A binder for this site on the Immunity region protein from Eubacteriales has to cover exposed β-strands where aliphatic and aromatic side chains lie among polar and charged ones. Burying the greasy groups is generally favorable, but any polar group buried with them loses its water and needs another partner. The starting design is a 90-residue minibinder that lays two helices against this mixed surface. All structures and binding effects here are computed, and only experiments could confirm them.

Target sequence: MGILDKIKDSIKGLVNKNKTRNPFELAEALGIILVEAPLKDGLNGCYHERSGFQFIYINSDLPYEKRLMVAAHELGHAILHRGRNILYLSNNTYYTRGTFEREANLFAAELLLEDDFFEKYKHIENCTLEYVSQCECVSHELVDYKLKYLSE

Starting binder sequence: FDFDFDDGFDKEELKRLLKIAKDLHEVAKESFKKKRKKFKKKIKEAIDNGDSDETLEKIEKEFKKNKKKYSVVISELKDVIEKLKKELEN

Backbone model:
């Protein structure tokens, strides 16, 4: 089973059980400690796991829409990269640094952008990826990942 | 932190990581203080409302779970800070 199928199955299970796609609500339901506080040095968020205990830190200075995206990304680590006893740092850029960061970004895109998300834009003439990215408050990369799925 | 010093972290990267670790340590401690205050309030309200012993036990059990989670994570952040300080001395 490919990583994309694993992500879809995980989200389907989470949403069916918890009746929400909101990453804050999902974190709470999973027993993950979610901490919203001002963070320094341009840090947007952080995933911290030790001894099976999971923490997500989100910079409270970010606008809500960005905090939502950061929460979804860190939740991706909590679901996909569990058991690694790790500290992942997310700065002011949505930079992919390897397989695990790409997987967390993909998880966030799948959670926040439903398969039919583009229906809102189908009647907009000359609709650009930049326009969709701005309207959904997600990175171009996340929108690109989601559209790649839909074409398959 | 998943450190691998063979990756060649320079002193400026180590200093930045130390600042982040100290910040996260304080953030985690403050988060626990807020949870403890909420727990104390929740227990007082449950007692004042005449809630069952079963309800009180649920509230206490939830707080004990959270206390254990915070204790482990705060302790590791302290250990990470000490390791980073030691590396910067070298």
């Amino acid at each position: 089973m490919g990583i994309l199928d694993k992500i879809k199955d995980s989200i389907k299970g989470l949403v069916n059980k918890n009746k929400t796609r909101n990453p804050f609500e999902l974190a709470e339901a999973l027993g993950i400690i979610l901490v919203e506080a001002p963070l320094k040095d341009g840090l947007n968020g952080c995933y911290h796991e030790r001894s099976g205990f999971q923490f997500i830190y989100i910079n409270s200075d970010l606008p809500y829409e960005k905090r939502l995206m950061v929460a979804a990304h860190e939740l991706g680590h909590a679901i996909l990269h569990r058991g690694r006893n790790i500290l992942y740092l997310s700065n002011n850029t949505y930079y992919t640094r390897g397989t695990f960061e790409r997987e967390a970004n993909l998880f966030a895109a799948e959670l926040l952008l439903e398969d039919d998300f583009f229906e809102k834009y189908k009647h907009i003439e000359n609709c650009t990826l930049e326009y969709v990215s701005q309207c959904e408050c997600v990175s171009h990369e996340l929108v690109d990942y989601k559209l790649k799925y839909l074409s398959e | 932190f998943d450190f691998d010093f063979d990756d060649g972290f320079d002193k400026e990267e180590l200093k930045r990581l130390l600042k982040i670790a100290k910040d996260l340590h304080e953030v985690a401690k403050e988060s626990f203080k807020k949870k403890r205050k909420k727990f104390k309030k929740k227990i007082k309200e449950a007692i004042d409302n005449g809630d069952s012993d079963e309800t009180l036990e649920k509230i206490e059990k939830e707080f004990k779970k959270n206390k254990k989670k915070y204790s482990v994570v705060i302790s590791e952040l302290k250990d990470v800070i000490e390791k980073l300080k030691k590396e910067l001395e070298n």

Each candidate adds mutations to the current lead, which is initially the starting design. Mutated positions always belong to the binder.

The first candidate is L24A+E76V. On helix 1, L24 packs against the target's Y57 and L87; on helix 2, E76 hydrogen-bonds to the target's H48 and forms a salt bridge with its R50. The pair is expected to hurt badly, and no reliable binding pose emerges. Losing hydrophobic bulk or losing the charge pair could be responsible, but their effects cannot be separated.

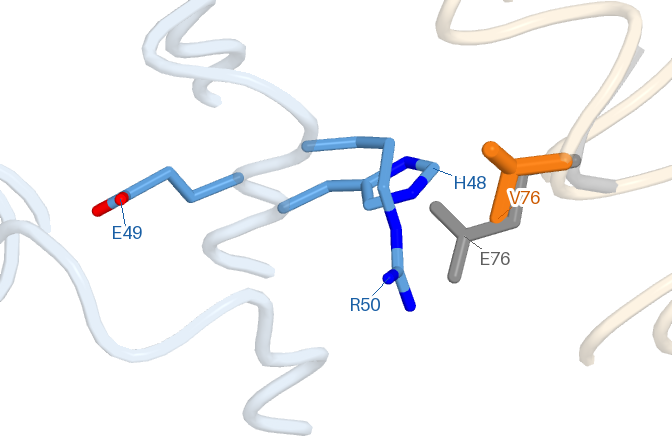
E76V near the target's H48, E49 and R50, with the variant laid onto the earlier pose; the old side chain is gray, the new one orange and target residues blue. Here and below, any dashes link polar atoms that lie close in one sampled model; the text goes by what most predictions agree on, which may be fewer bonds.

L24M+N66H changes the same leucine along with N66, a helix 2 residue that grazes the target's I33. This combination is expected to hurt. H66 packs on I33, while M24 keeps the target's Y57 and trades L87 for C46. The binder's D23 also pairs with the target's K40 but comes close to the like charge of D41. That repulsion or the more flexible methionine may contribute.

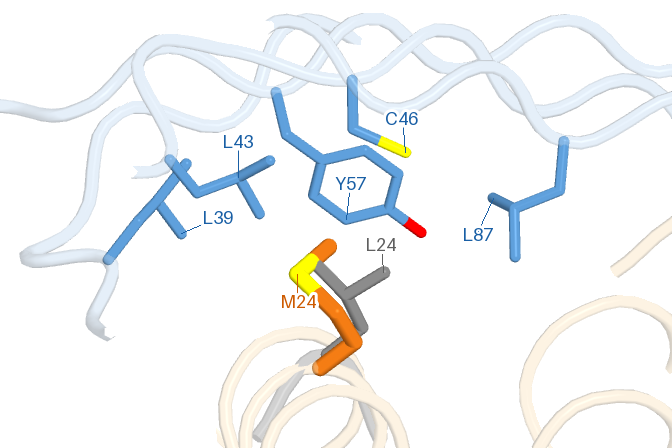
L24M with the target's L39, L43, C46, Y57 and L87.

In N66T+V73Y, the asparagine beside the target's I33 changes together with V73, which rests on the target's H48 and F55 from helix 2. These mutations are expected to help, and the candidate becomes the current lead. T66 still only grazes I33, but Y73 packs against the target's H48, R50, F55 and Y57 and hydrogen-bonds to H48 and Y57. The binder's F1 also gains a backbone hydrogen bond with the target's L87. A ring bearing a hydroxyl plausibly suits this aromatic, partly polar patch, although the paired change does not isolate it.

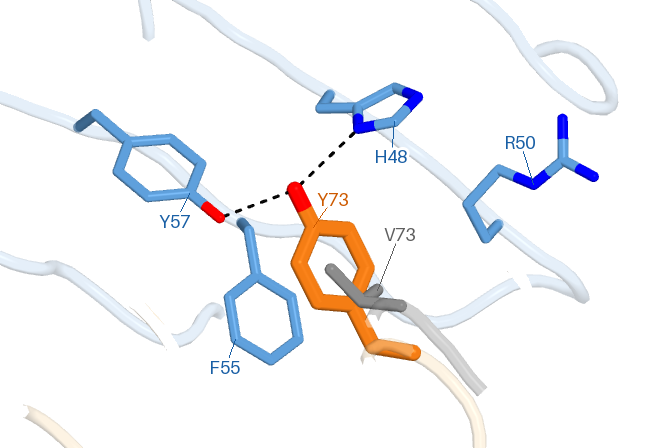
V73Y with the target's H48, R50, F55 and Y57.

Y73N replaces that tyrosine, with its packing and its hydrogen bonds to the target's H48 and Y57. The substitution is expected to hurt. Asparagine keeps both hydrogen bonds but packs only on the target's F55, which suggests that polar partners cannot make up for the ring's broad surface.

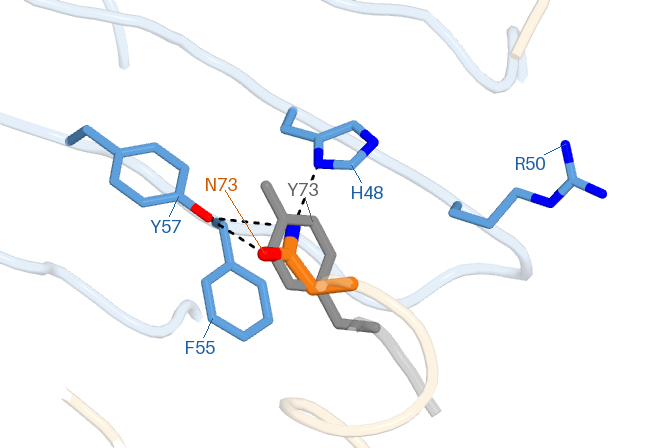
Y73N with the target's H48, R50, F55 and Y57.

D2S+K19M alters D2, a loop residue with no persistent target contact, and K19, which brushes the target's D41 from helix 1. Together they are expected to hurt severely. S2 touches the target's N85, M19 has no steady partner, and the binder's F1 loses its backbone bond to L87. These modest shifts do not explain so large a loss.

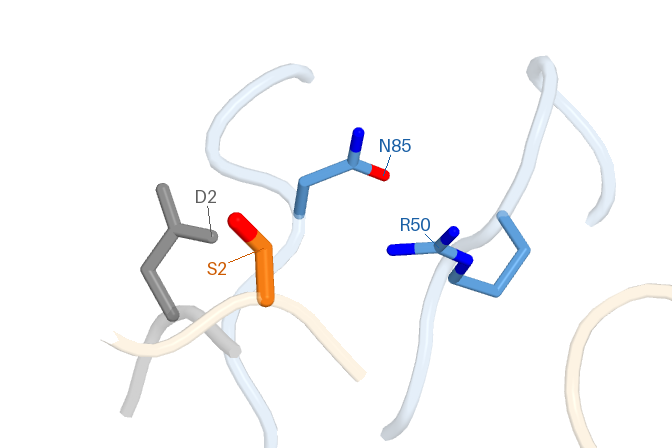
D2S with the target's R50 and N85, the old binder laid onto the new pose.

Next comes D23Y, at a helix 1 aspartate that lies against the target's K40. Tyrosine here is expected to hurt, even though it packs on the target's L39 and K40 and hydrogen-bonds to the backbone of P38. A rigid ring may fit this loop awkwardly; added contacts need not mean a better fit.

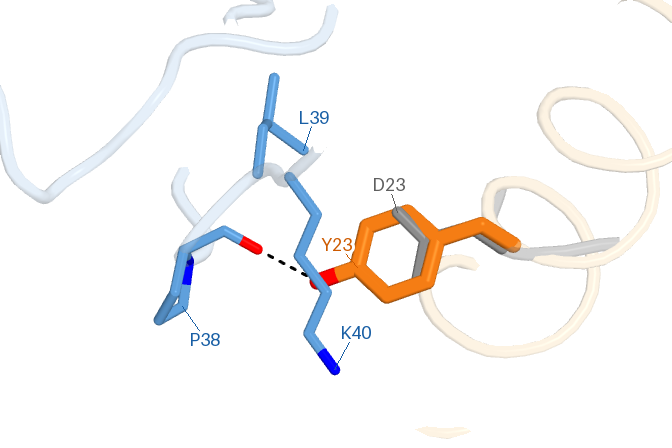
D23Y with the target's P38, L39 and K40.

V27H changes a helix 1 valine that sits against the target's A37 and Y57. It is expected to hurt greatly, and the complex cannot be modelled with confidence. Histidine is probably too large and polar for the space that valine fills.

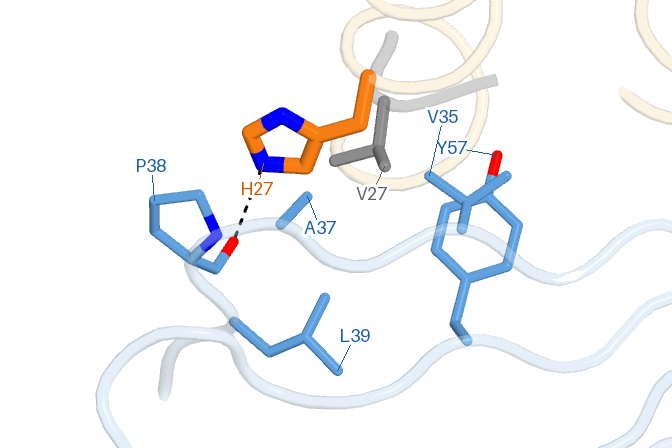
V27H with the target's V35, A37, P38, L39 and Y57.

Y73L returns to the tyrosine spanning the target's H48, R50, F55 and Y57. Leucine is expected to hurt. It packs on H48, F55 and Y57 but misses R50 and cannot form side-chain hydrogen bonds. Read alongside Y73N, this suggests that the position benefits from packing and hydrogen bonding together.

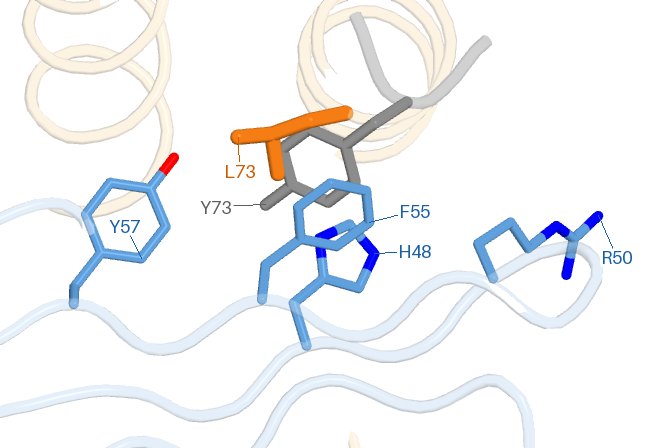
Y73L with the target's H48, R50, F55 and Y57.

F1M+Y70W alters the terminal F1, which packs on the target's L87 and bonds to its backbone, and Y70, which covers the target's I33 and F55 from helix 2. The pair is expected to hurt heavily, leaving no trustworthy pose. Tryptophan might crowd the strands, but either mutation could be responsible.

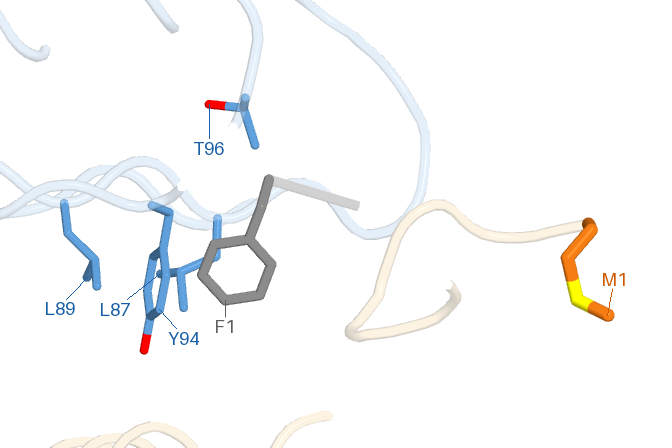
F1M near the target's L87, L89, Y94 and T96, with the variant laid onto the earlier pose.

D23Q revisits the aspartate beside the target's K40. This mutation is expected to help and is carried into the current lead. Q23 packs on the target's L39 and K40 and hydrogen-bonds to the K40 backbone. Glutamine likely offers reach without the bulk of tyrosine, and it removes a negative charge near the target's D41.

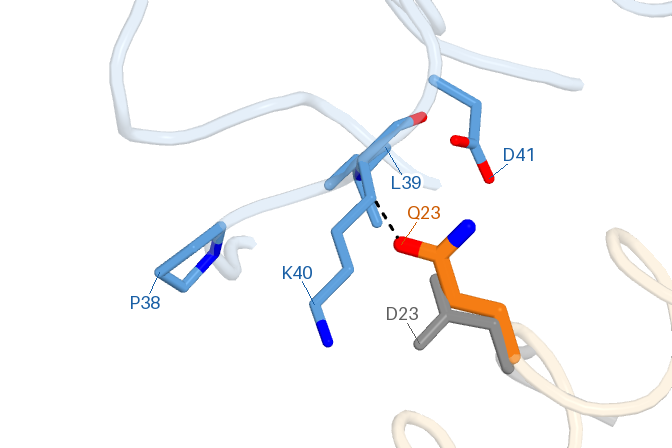
D23Q with the target's P38, L39, K40 and D41.

A21H enlarges a helix 1 alanine that has no lasting contact with the target. Histidine is expected to help, so the current lead now carries it too. H21 only skims the target's H48 and L87, and the binder's K19 stops packing on the target's D41. The contacts offer no clear reason for the gain.

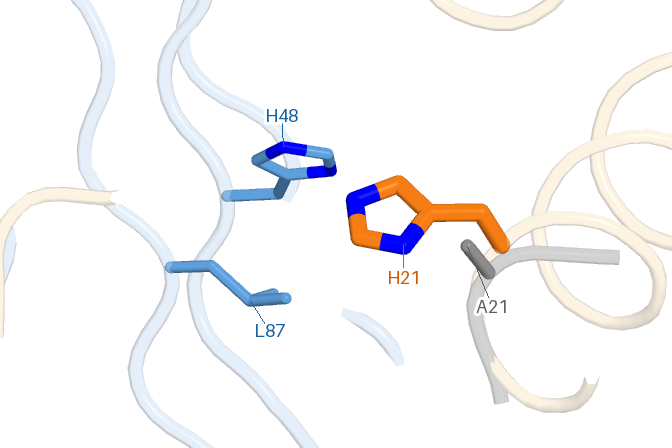
A21H with the target's H48 and L87.

In the current lead, F1 only lightly touches the target's I86, L87 and Y88, while K19 forms a salt bridge with its D41. Changing both, in F1M+K19R, is expected to make little difference, and the lead stands. Neither new residue holds a steady target contact, so both old interactions appear dispensable in this background.

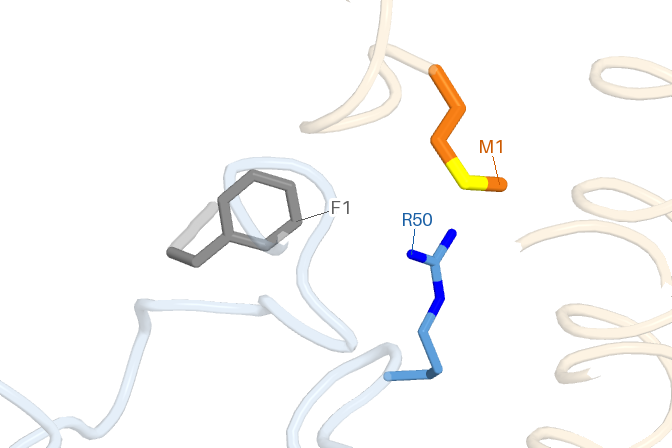
F1M with the target's R50, the old binder laid onto the new pose.

V27H is now tried on the updated lead, where the valine packs on the target's L39 and Y57. It is expected to hurt, though less than before. H27 contacts the target's A37, P38 and Y57 and hydrogen-bonds to the P38 backbone, while the binder's E76 loses its packing on the target's R50. Both attempts suggest a space better suited to a compact, nonpolar group.

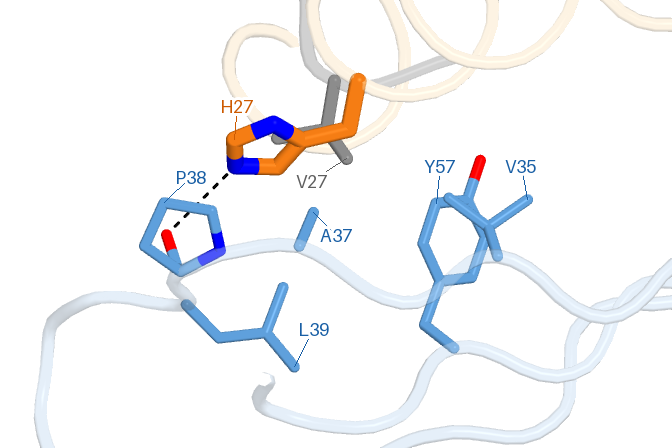
V27H with the target's V35, A37, P38, L39 and Y57.

L24Y replaces a leucine that now packs on the target's C46 and Y57 and hydrogen-bonds to Y57 through its own backbone. The larger residue is expected to hurt. Y24 retains those interactions and reaches the target's H48, but the binder's I20 loses the target's L89. The ring may gain its contact by displacing helix 1 slightly.

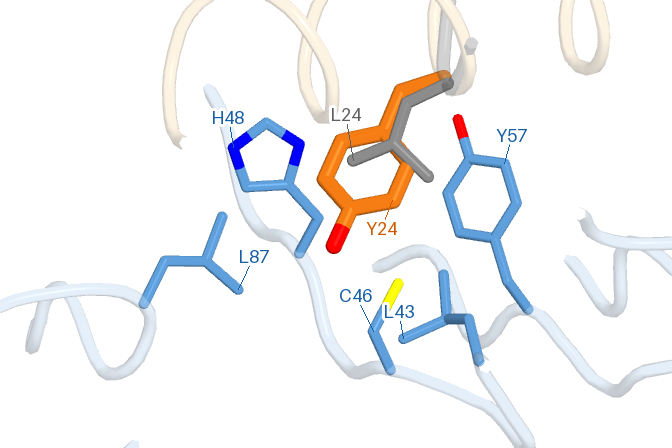
L24Y with the target's L43, C46, H48, Y57 and L87.

F5M changes a loop phenylalanine with no regular target partner. It is expected neither to help nor to hurt appreciably, and is not retained. Methionine also stays clear of the target, as fits a position outside the interface.

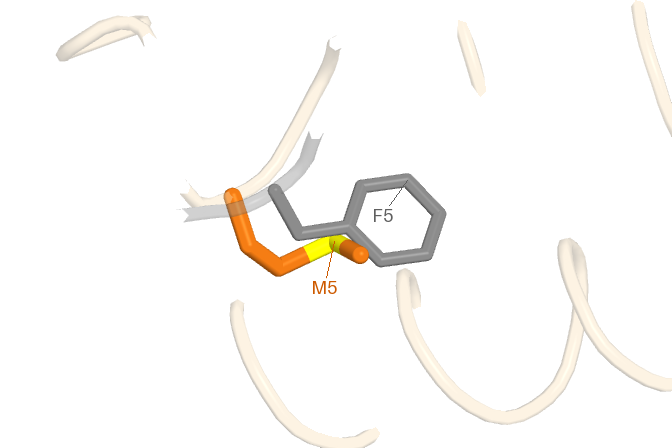
F5M, with no target residue close enough to be drawn.

E62R reverses the charge of a helix 2 residue that makes no sustained target contact. Binding is expected to stay about the same, and the lead is unchanged. R62 forms a salt bridge with the target's E28, while the binder's E76 stops packing on the target's R50. A peripheral ion pair may gain little because water competes for both charges.

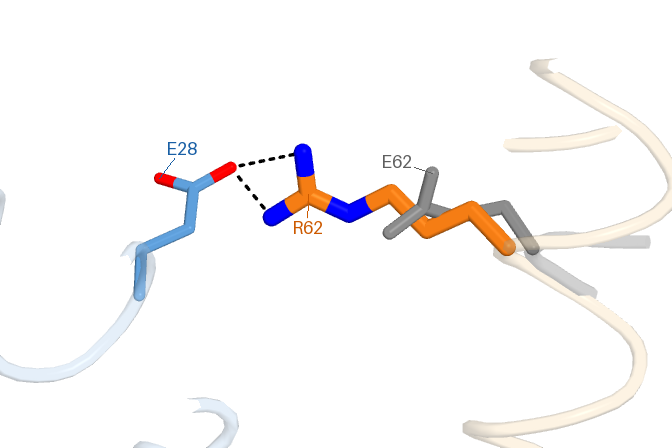
E62R with the target's E28.

F1M+D4N alters the terminal loop, where F1 skims the target's I86, L87 and Y88 and D4 has no steady partner. No real change is expected, and neither mutation is kept. M1 brushes the target's L87, Y88 and E101, while N4 remains unengaged. This loosely attached end seems to contribute little in the current lead.

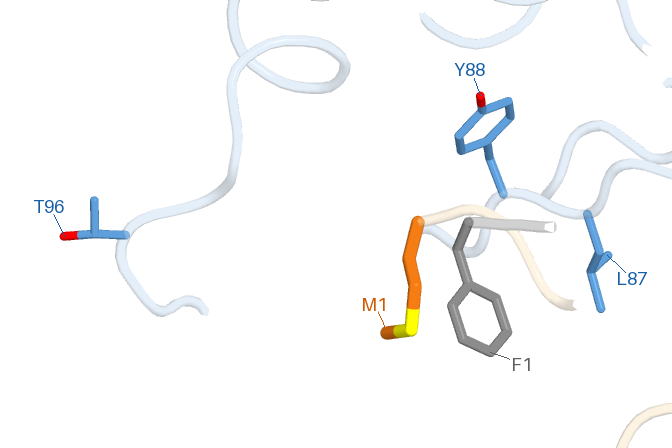
F1M with the target's L87, Y88 and T96.

The best design overall carries A21H+D23Q+N66T+V73Y. It is predicted to bind far better than the starting design, and its interface is modelled with confidence.

Final binder sequence: FDFDFDDGFDKEELKRLLKIHKQLHEVAKESFKKKRKKFKKKIKEAIDNGDSDETLEKIEKEFKKTKKKYSVYISELKDVIEKLKKELEN

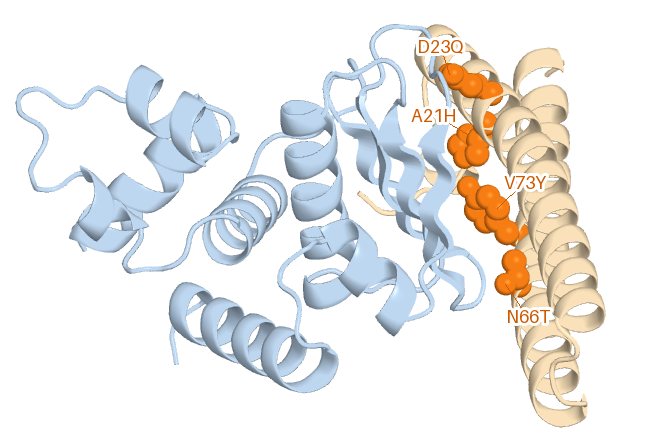
The final complex, with the target pale blue, the binder pale orange and side chains that differ from the start shown as orange spheres.

On helix 2, the predictions favor tyrosine at binder position 73, which both covers and hydrogen-bonds to the target patch around H48 and Y57. Nearby, the binder's E76 pairs with the target's R50, while K69, Y70 and V72 cover the target's I33, F53 and F55; these residues are not tested singly. On helix 1, the predictions favor leucine at 24 and valine at 27 against the target's Y57, and a neutral, flexible glutamine at 23 along its L39 and K40. Histidine at 21 is also favored, for reasons that remain unclear.

They disfavor bulky rings at binder positions 23, 24 and 27, and replacements at 73 that offer only packing or mainly hydrogen bonds. Changes to the terminal loop and an added salt bridge at the rim bring no predicted gain. The target appears to reward side chains whose size and polarity match each patch more than it rewards extra contacts.